Target, pancreas/duodenum homeobox protein 1 (listed as bacterial, and possibly a single domain): MTSTNDPLASLFSSQTCATLLPPSRADELFEAMFGDAEDGAYDLAIEYIDTHGSTLRFDILLTERPGHCLACNLTYGLPQVFSRHPVLDIAGLVDKIDAILGQRGTVGGWLLGSTSQRSRSLHVIPLTIDYQPTAAL

Starting design, a 79-residue minibinder: SREREYNFIMELALFMGVLYKEDEEKAKAIQEAFKNSMESFRSGEFDEEAALKDFAEKLGISIERLKEYMKEALEELNQ

Computed backbone of the complex, before any changes:
Amino acid sequence: MTSTNDPLASLFSSQTCATLLPPSRADELFEAMFGDAEDGAYDLAIEYIDTHGSTLRFDILLTERPGHCLACNLTYGLPQVFSRHPVLDIAGLVDKIDAILGQRGTVGGWLLGSTSQRSRSLHVIPLTIDYQPTAAL
Amino acid sequence: SREREYNFIMELALFMGVLYKEDEEKAKAIQEAFKNSMESFRSGEFDEEAALKDFAEKLGISIERLKEYMKEALEELNQ
């Protein structure tokens, strides 16, 4: 949940986040891995959390699909895989975030953190991005 | 070990991604083998050598060439 006092919260709305990580990206990942997007065990989404100091924080959400087992899909190892996976292209996602920020600031390095289990059906991989706001913001 | 098998599966996932982007026909040739590897790992019956043999057969190359190919593909990601 983003704070109503966070100036970037309306910028990174749920609609905007859906353009950053659309369902087609997860489907392409599973098509590449399994030859069929329906064989994927989870849906992917991204959510803006907040801006904390010089860091933008997003969560990548892995939501279990009906009839599948999220935990069986090795999610604690996914940060290292997702960070480098050419089909998922997290670097390209960060470039889109930078473009959306526009003149508000610039992004630097980024990192996927450790997977946490928020529930049996929801695992979360944090994405943190170094961010230098323009002084007028 | 279970940890080593897990790491191998993660490397296969990256290899599948590289193949899909660079040579989709090769990726398609081994997608079923990758799914079987995931299932065998989940059931506790994963055999790395059997998986490598299956992948190599489906790609039409030796196991030694496959190991080299996987190493090359993963090195591309490190740039």

The site combines the target's Glu31 to Gly35 stretch, with Glu28 and Asp39 nearby, and a largely helical run from Cys72 to Val87. Binder helix 2 meets target Phe34, Cys72 and Leu74, helix 4 reaches target Arg84 and Pro86, and helix 1 lies across both regions.

All structures and binding changes here are computed from predicted interfaces, and none is measured. Each trial mutates the template, meaning the best design so far. Mutated positions belong to the binder, and target residues are labelled as such.

## Trial 1: Tyr6His + Lys35Glu

Tyr6, in helix 1, rests against target Leu74 and Gly77 and hydrogen-bonds to their backbone. Lys35, in helix 2, touches target Phe34 and forms a salt bridge with target Asp39.

The pair is predicted to diminish binding sharply. Both new side chains only graze the target, and the hydrogen bonds and salt bridge disappear. Glu35 also brings negative charge toward an aspartate, a plausible added cost.

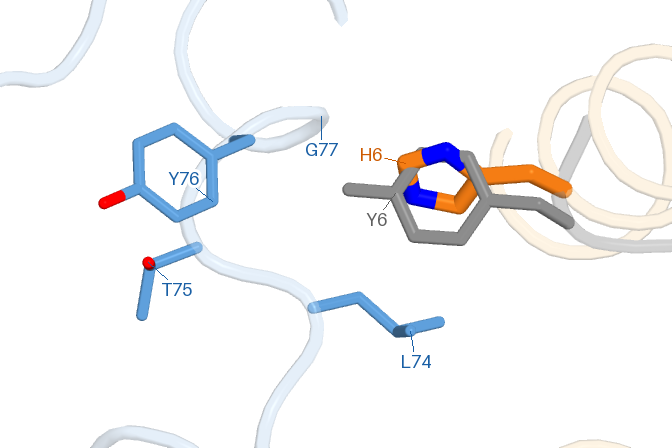
Tyr6His beside target Leu74 to Gly77, with the old side chain gray, the new one orange and target residues blue. Dashes in these pictures mark polar contacts in a single prediction; the text follows the consensus of the predictions, so the two can differ.

## Trial 2: Tyr20Leu + Phe34Met

Tyr20, in helix 1, covers target Glu31 and Ala32, while Phe34, in helix 2, sits against target Met33 and Phe34.

This variant comes out far behind in the prediction. Leu20 keeps only target Ala32 and Met34 only target Met33, and binder Tyr6 and Met10 lose contacts too. Flat rings probably cover this surface better than aliphatic chains.

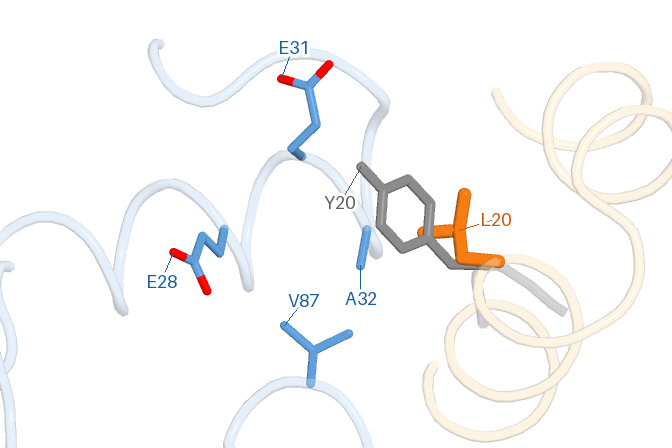
Tyr20Leu with target Glu28, Glu31, Ala32 and Val87.

## Trial 3: Leu14Pro + Asn78Asp

Leu14, in helix 1, nestles against target Val81, Arg84 and His85. Asn78, in helix 4, hydrogen-bonds to that same arginine.

The result is a large predicted loss, with no reliable binding arrangement. Proline is the likelier cause, since it lacks the amide hydrogen a helix needs and tends to kink it.

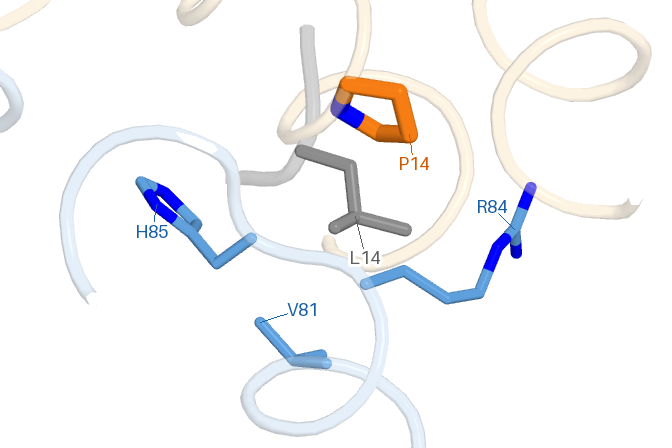
Leu14Pro laid onto the template's pose, near target Val81, Arg84 and His85.

## Trial 4: Gln31Asn + Arg42Gln

Both sit in helix 2. Gln31 hydrogen-bonds to the backbone of target Glu31, Ala32 and Gly35 and touches target Phe34, while Arg42 leans on target Cys72.

Together they are predicted to boost binding, and both enter the template. Asn31 bonds to the backbone of target Ala32, Met33 and Gly35 and lies against target Phe34 and Gly35. Gln42 adds a hydrogen bond to the target's Cys72 backbone. Neutral amides seem well matched to these exposed backbone groups, though either mutation could carry the gain.

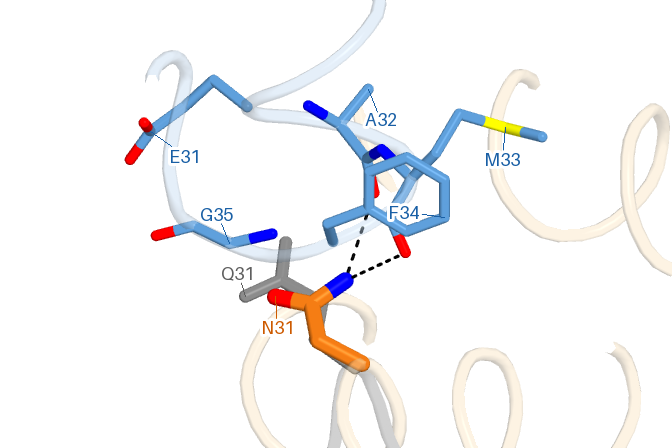
Gln31Asn against target Glu31 to Gly35.

## Trial 5: Tyr6Asn + Leu14Trp + Phe41Met

Tyr6 now lies along target Leu74, Tyr76 and Gly77, Leu14 contacts target Val81, Arg84 and His85, and Phe41 in helix 2 rests on target Leu74.

These changes are expected to reduce affinity greatly. The binder shifts, leaving Asn6 brushing target Tyr76, Trp14 touching only target Arg84, and Met41 without a steady partner. Tryptophan may be too bulky here, and target Leu74 loses much of its cover as well.

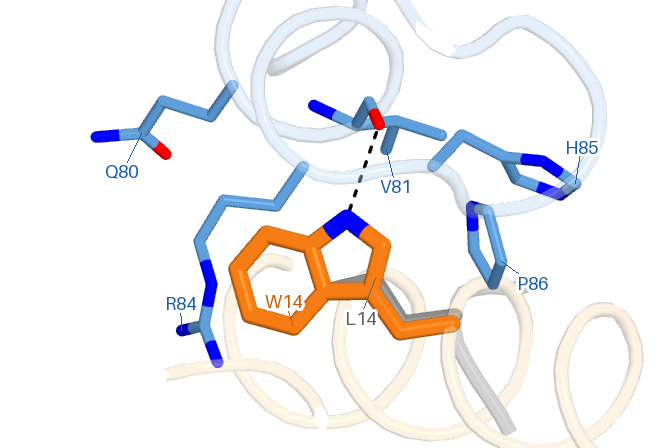
Leu14Trp among target Gln80, Val81, Arg84, His85 and Pro86.

## Trial 6: Gly17Phe + Lys21Tyr + Asn31Tyr

In helix 1, Gly17 skims target His85 to Val87, and Lys21 lies against target Pro86 and Val87. Asn31 bonds to the target backbone around Met33.

The prediction puts this variant far behind and cannot place it with confidence. The added rings may crowd a close-fitting interface, and tyrosine is unlikely to reproduce asparagine's short-range bonds.

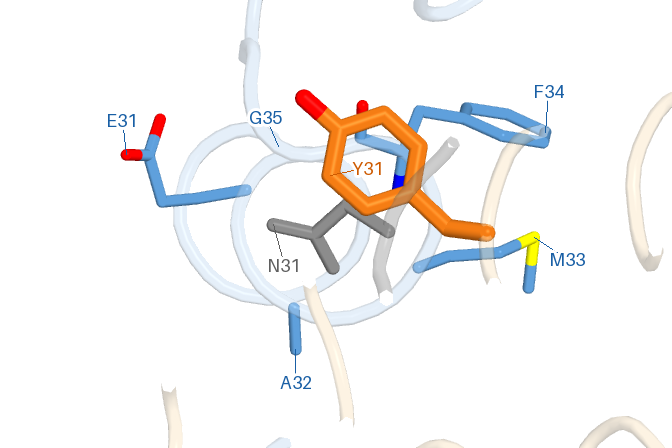
Asn31Tyr near target Glu31 to Gly35.

## Trial 7: Phe41Tyr + Leu74Phe

Phe41 contacts target Leu74. The binder's own Leu74, in helix 4, hydrogen-bonds through its backbone to target Arg84.

A predicted loss follows, although both interactions survive. Elsewhere, binder Ala13 loses its bond to target His85 and Leu14 leaves target Val81, while Val18 and Met38 gain contacts. The larger side chains may nudge helix 1, but the contacts give no clear explanation.

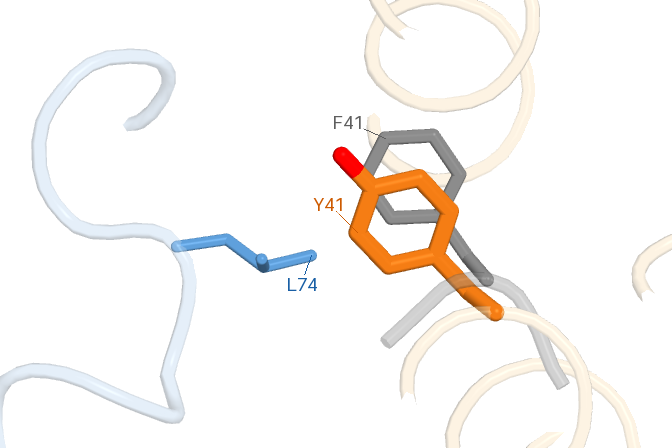
Phe41Tyr beside target Leu74.

## Trial 8: Leu14Ala + Asn31Leu

Leu14 fills the space by target Val81, Arg84 and His85, and Asn31 bonds to the backbone of target Ala32, Met33 and Gly35.

Binding is predicted to diminish greatly, and no trustworthy pose emerges. Alanine gives up nonpolar bulk and leucine's side chain cannot hydrogen-bond, so separate anchors probably weaken at once.

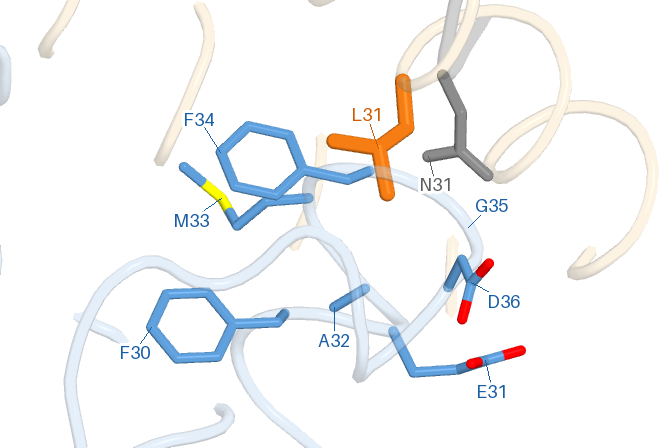
Asn31Leu overlaid on the template's pose, with target Phe30 to Asp36.

## Trial 9: Leu14Tyr + Asn78Gln

Both original residues meet target Arg84, Asn78 through a hydrogen bond, and Leu14 also reaches target Val81 and His85.

The variant comes out behind in the prediction. Tyr14 trades target Val81 for Pro86, Gln78 makes no lasting contact, and binder Leu77 loses target Pro86. New contacts, including a salt bridge from binder Lys21 to target Glu28, apparently fail to compensate. Leucine's compact branch may suit the spot by target Val81 better than a ring.

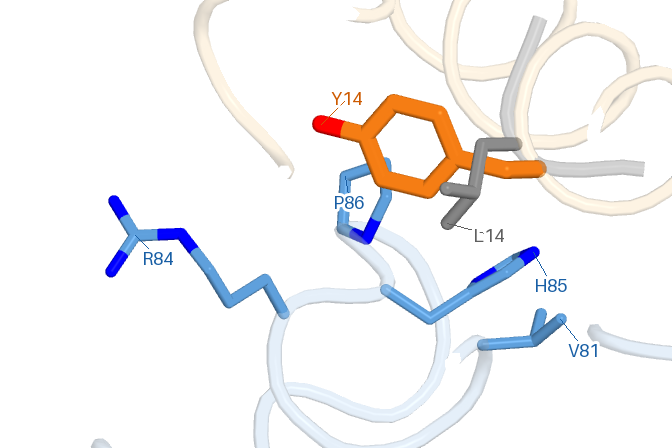
Leu14Tyr with target Val81, Arg84, His85 and Pro86.

## Trial 10: Tyr6Gln + Lys21Leu + Phe34Met

Tyr6 contacts target Leu74, Tyr76 and Gly77, Lys21 target Pro86 and Val87, and Phe34 target Met33 and Phe34.

This set is expected to reduce affinity. Leu21 keeps the lysine's partners, but Gln6 retains only target Leu74, without the hydrogen bonds, and Met34 only target Phe34. As in trial 2, methionine covers just part of the ring's patch, which may contribute.

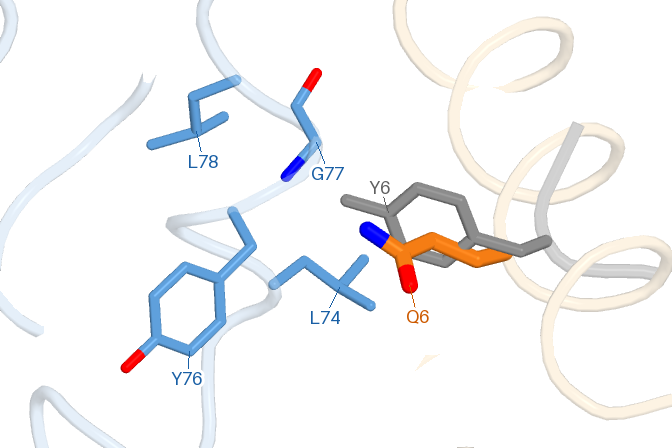
Tyr6Gln near target Leu74, Tyr76, Gly77 and Leu78.

## Trial 11: Phe34Leu + Gln42Met

Binder Phe34 sits against target Met33 and Phe34, and Gln42 hydrogen-bonds to the target's Cys72 backbone.

The predicted loss is large, and the binder's position becomes uncertain. Losing both an aromatic face and a hydrogen-bonding amide probably loosens helix 2.

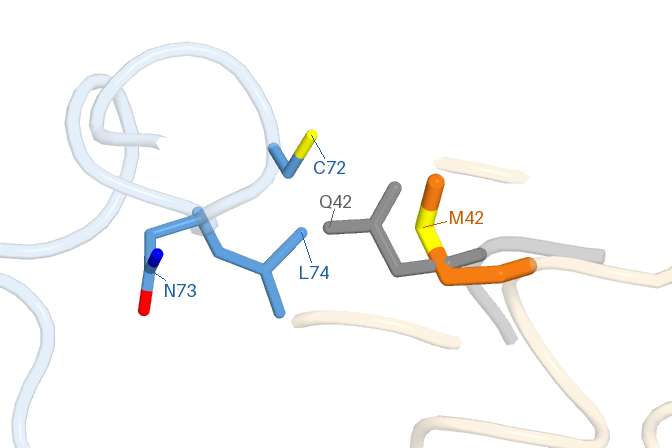
Gln42Met superimposed on the template's pose, near target Cys72, Asn73 and Leu74.

## Trial 12: Met16Phe + Phe34Leu + Leu77Val

Met16, in helix 1, lightly touches target Ala32 and Met33, and Phe34 contacts target Met33 and Phe34. Leu77, in helix 4, rests against target Arg84 and Pro86.

This combination falls far behind in the prediction, with no dependable pose. A ring at 16 evidently does not make up for the other changes, and valine is both shorter and less helix-friendly than leucine.

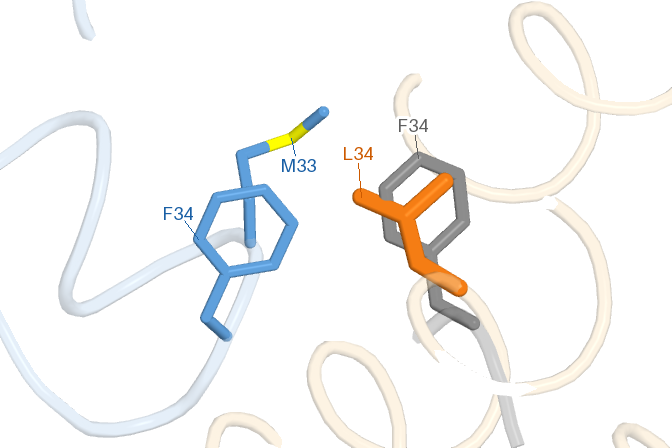
Phe34Leu placed on the template's pose, beside target Met33 and Phe34.

## Trial 13: Asn31Ser + Gln42Glu

Asn31 bonds to the backbone of target Ala32, Met33 and Gly35, and Gln42 to that of target Cys72.

The pair is predicted to diminish binding. Ser31 bonds to the target's Phe34 backbone instead, and Glu42 touches target Cys72 without bonding. Serine is probably too short to span asparagine's partners, and glutamate cannot donate a hydrogen bond to a backbone carbonyl.

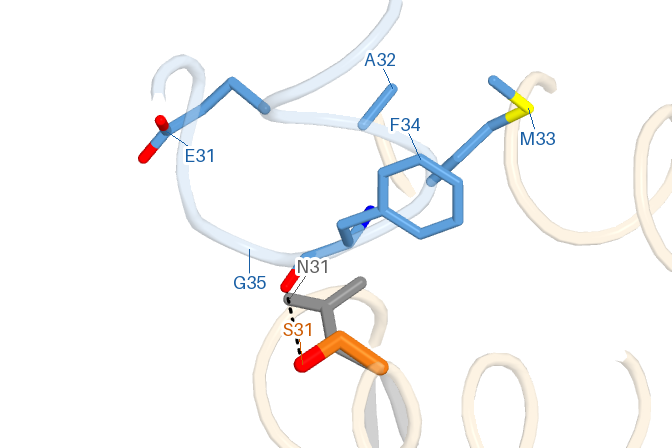
Asn31Ser against target Glu31 to Gly35.

## Trial 14: Glu5Asn + Met10Asn + Ala13Ile

All lie in helix 1. Glu5 has no steady partner, and Met10 contacts target Leu74, Gly77 and Val81. Ala13 touches target Met33 and bonds through its backbone to target His85.

These mutations are expected to enhance affinity, and all join the template. Ile13 keeps alanine's interactions and adds target Val81, while Asn10 retains only that valine and Asn5 stays clear of the target. Isoleucine bridging nonpolar residues from both halves of the site is a plausible cause, though it is not tested alone.

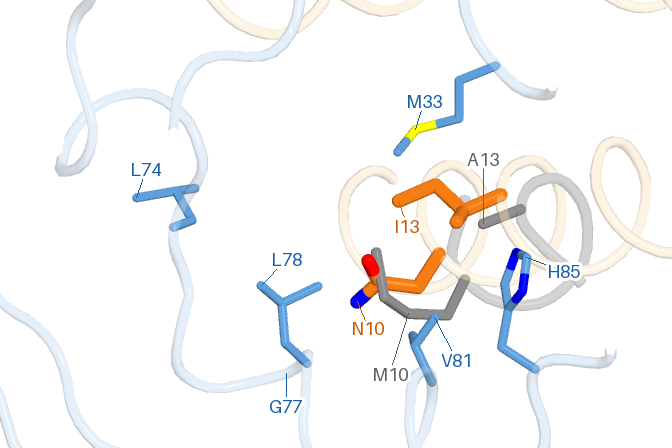
Ala13Ile and Met10Asn with target Met33, Leu74, Gly77, Leu78, Val81 and His85.

## Trial 15: Phe34Leu + Leu77Trp

Phe34 covers target Met33 and Phe34, and Leu77 lies against target Arg84 and Pro86.

A large predicted loss results. Leu34 reaches only target Met33. Trp77 keeps target Pro86 and bonds to the target's Arg84 backbone, but binder Ile13 and Leu74 lose their backbone bonds to target His85 and Arg84. The big ring may gain its own bond by displacing its neighbors.

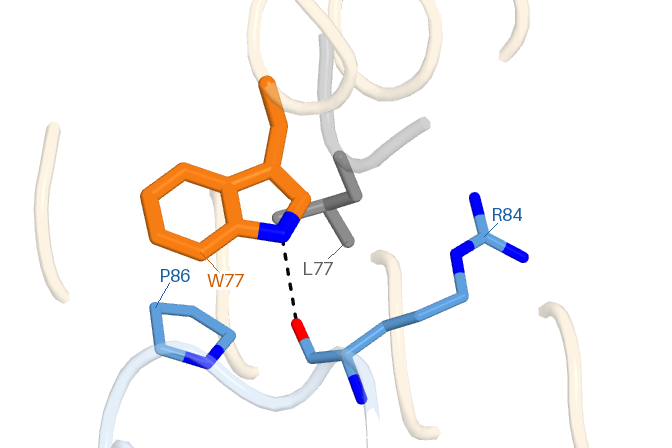
Leu77Trp beside target Arg84 and Pro86.

## Trial 16: Asn31Gln + Met38Ile + Leu77Asn

Asn31 bonds to the target backbone around Met33, Met38 in helix 2 grazes target Phe34 and Asn73, and Leu77 contacts target Arg84 and Pro86.

The design comes out behind in the prediction. Gln31 resumes its starting contacts, Ile38 remains marginal, and Asn77 only brushes leucine's partners. Binder Leu14 and Tyr20 lose contacts too. Reduced nonpolar cover at 77 may matter, so the result does not isolate asparagine's value at 31.

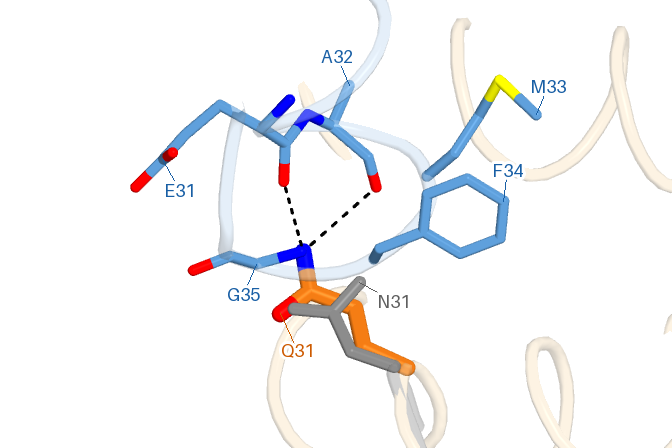
Asn31Gln alongside target Glu31 to Gly35.

## Trial 17: Lys21Ile + Phe34Ile + Leu77Met

Lys21 contacts target Pro86 and Val87, Phe34 target Met33 and Phe34, and Leu77 target Arg84 and Pro86.

Affinity is expected to drop steeply. The binder docks differently, with Ile21 at target Cys72 and Leu74, Ile34 at target Leu74 and Tyr76, and Met77 at target Arg84 and His85. The move suggests that the original side chains help fix its orientation.

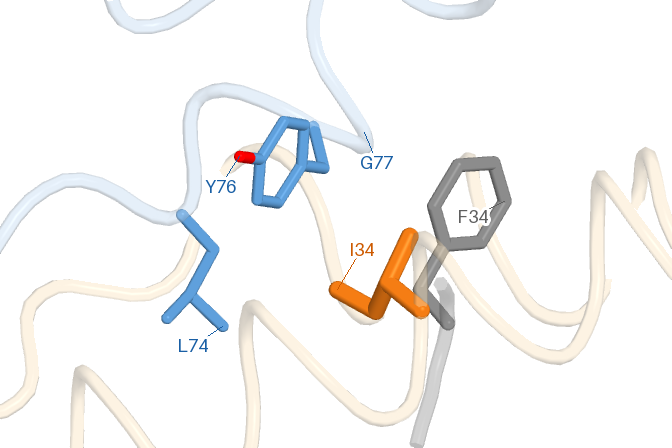
Phe34Ile with the template laid onto the new pose, near target Leu74, Tyr76 and Gly77.

## Trial 18: Glu3Asp + Lys21Tyr + Phe34Leu

Glu3, early in helix 1, makes no consistent target contact. Lys21 rests on target Pro86 and Val87, and Phe34 on target Met33 and Phe34.

The prediction shows a large loss and no convincing placement. Tyr21 and Leu34 each appear in earlier large losses, making them likelier causes than the conservative change at 3.

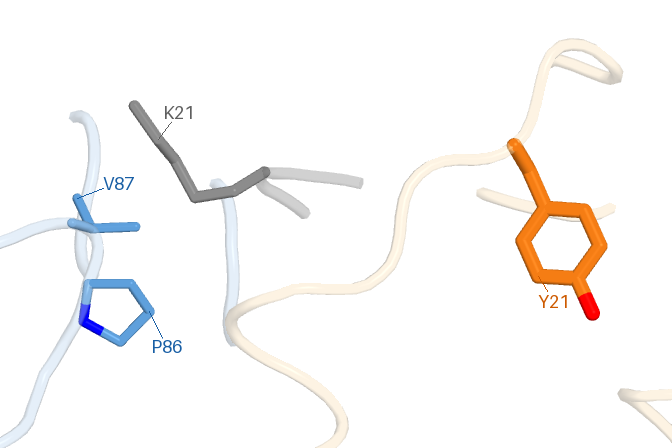
Lys21Tyr overlaid on the template's pose, beside target Pro86 and Val87.

## Trial 19: Arg2Ala + Tyr6Gln + Asn78Asp

Arg2, in helix 1, grazes target Leu74. Tyr6 lies along target Leu74, Tyr76 and Gly77 with hydrogen bonds to the backbone, and Asn78 bonds to target Arg84.

Predicted binding is essentially unchanged, and the template stays. Ala2 loses contact and Gln6 only skims target Leu74, but Asp78 forms a salt bridge with target Arg84. That charge pair may offset the lost tyrosine contacts, or Tyr6 may matter less than they suggest. It also supports blaming proline in trial 3.

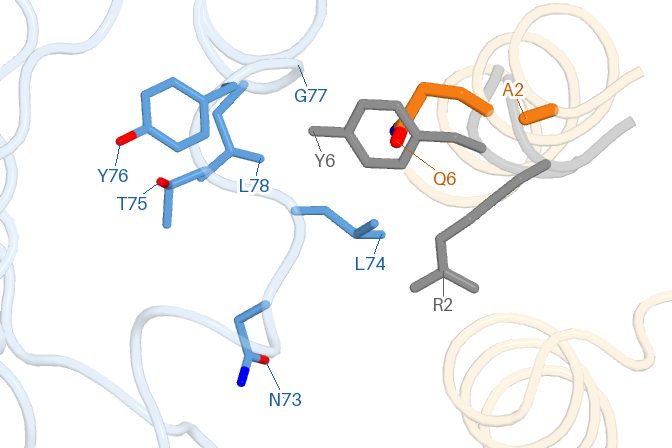
Tyr6Gln and Arg2Ala near target Asn73 to Leu78.

## What the target wants

The best design is the trial 14 template, carrying Glu5Asn + Met10Asn + Ala13Ile + Gln31Asn + Arg42Gln. It has a confidently predicted interface and comes out far ahead of the start in the prediction.

Final sequence: SRERNYNFINELILFMGVLYKEDEEKAKAINEAFKNSMESFQSGEFDEEAALKDFAEKLGISIERLKEYMKEALEELNQ

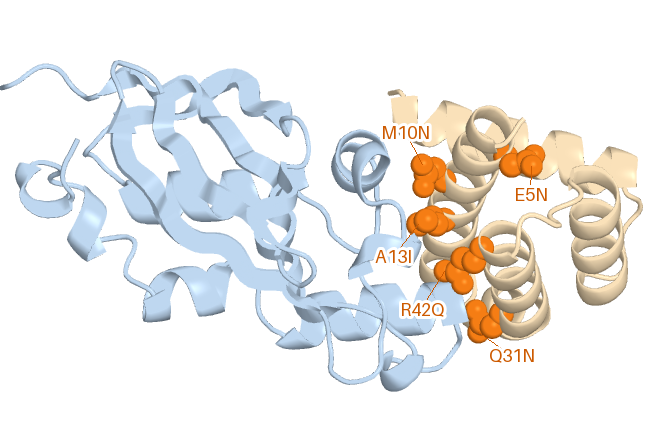
The final complex, with the target pale blue, the binder pale orange and side chains that differ from the start as orange spheres.

The predictions favor medium-sized nonpolar side chains at the core: Ile13 between target Met33 and Val81, Leu14 against target Val81, Arg84 and His85, and Leu77 on target Arg84 and Pro86. They favor a ring at binder 34, over target Met33 and Phe34, since every variant with Met, Leu or Ile there falls behind. Tyr20, Lys21 and Phe41 also look worth keeping, while Tyr6 can be exchanged in at least one combination.

On the polar side, they favor amides facing the target's backbone, with Asn31 by target Ala32 to Gly35 and Gln42 by target Cys72. The binder's Lys28 and Lys35 complement target Glu31 and Asp39, and either Asn or Asp at 78 can engage target Arg84.

The predictions argue against proline within helix 1, added rings at 14, 17, 21, 31 or 77, shrinking either core leucine, and negative charge facing target Asp39. Because every trial combines mutations, these single-position preferences remain inferences.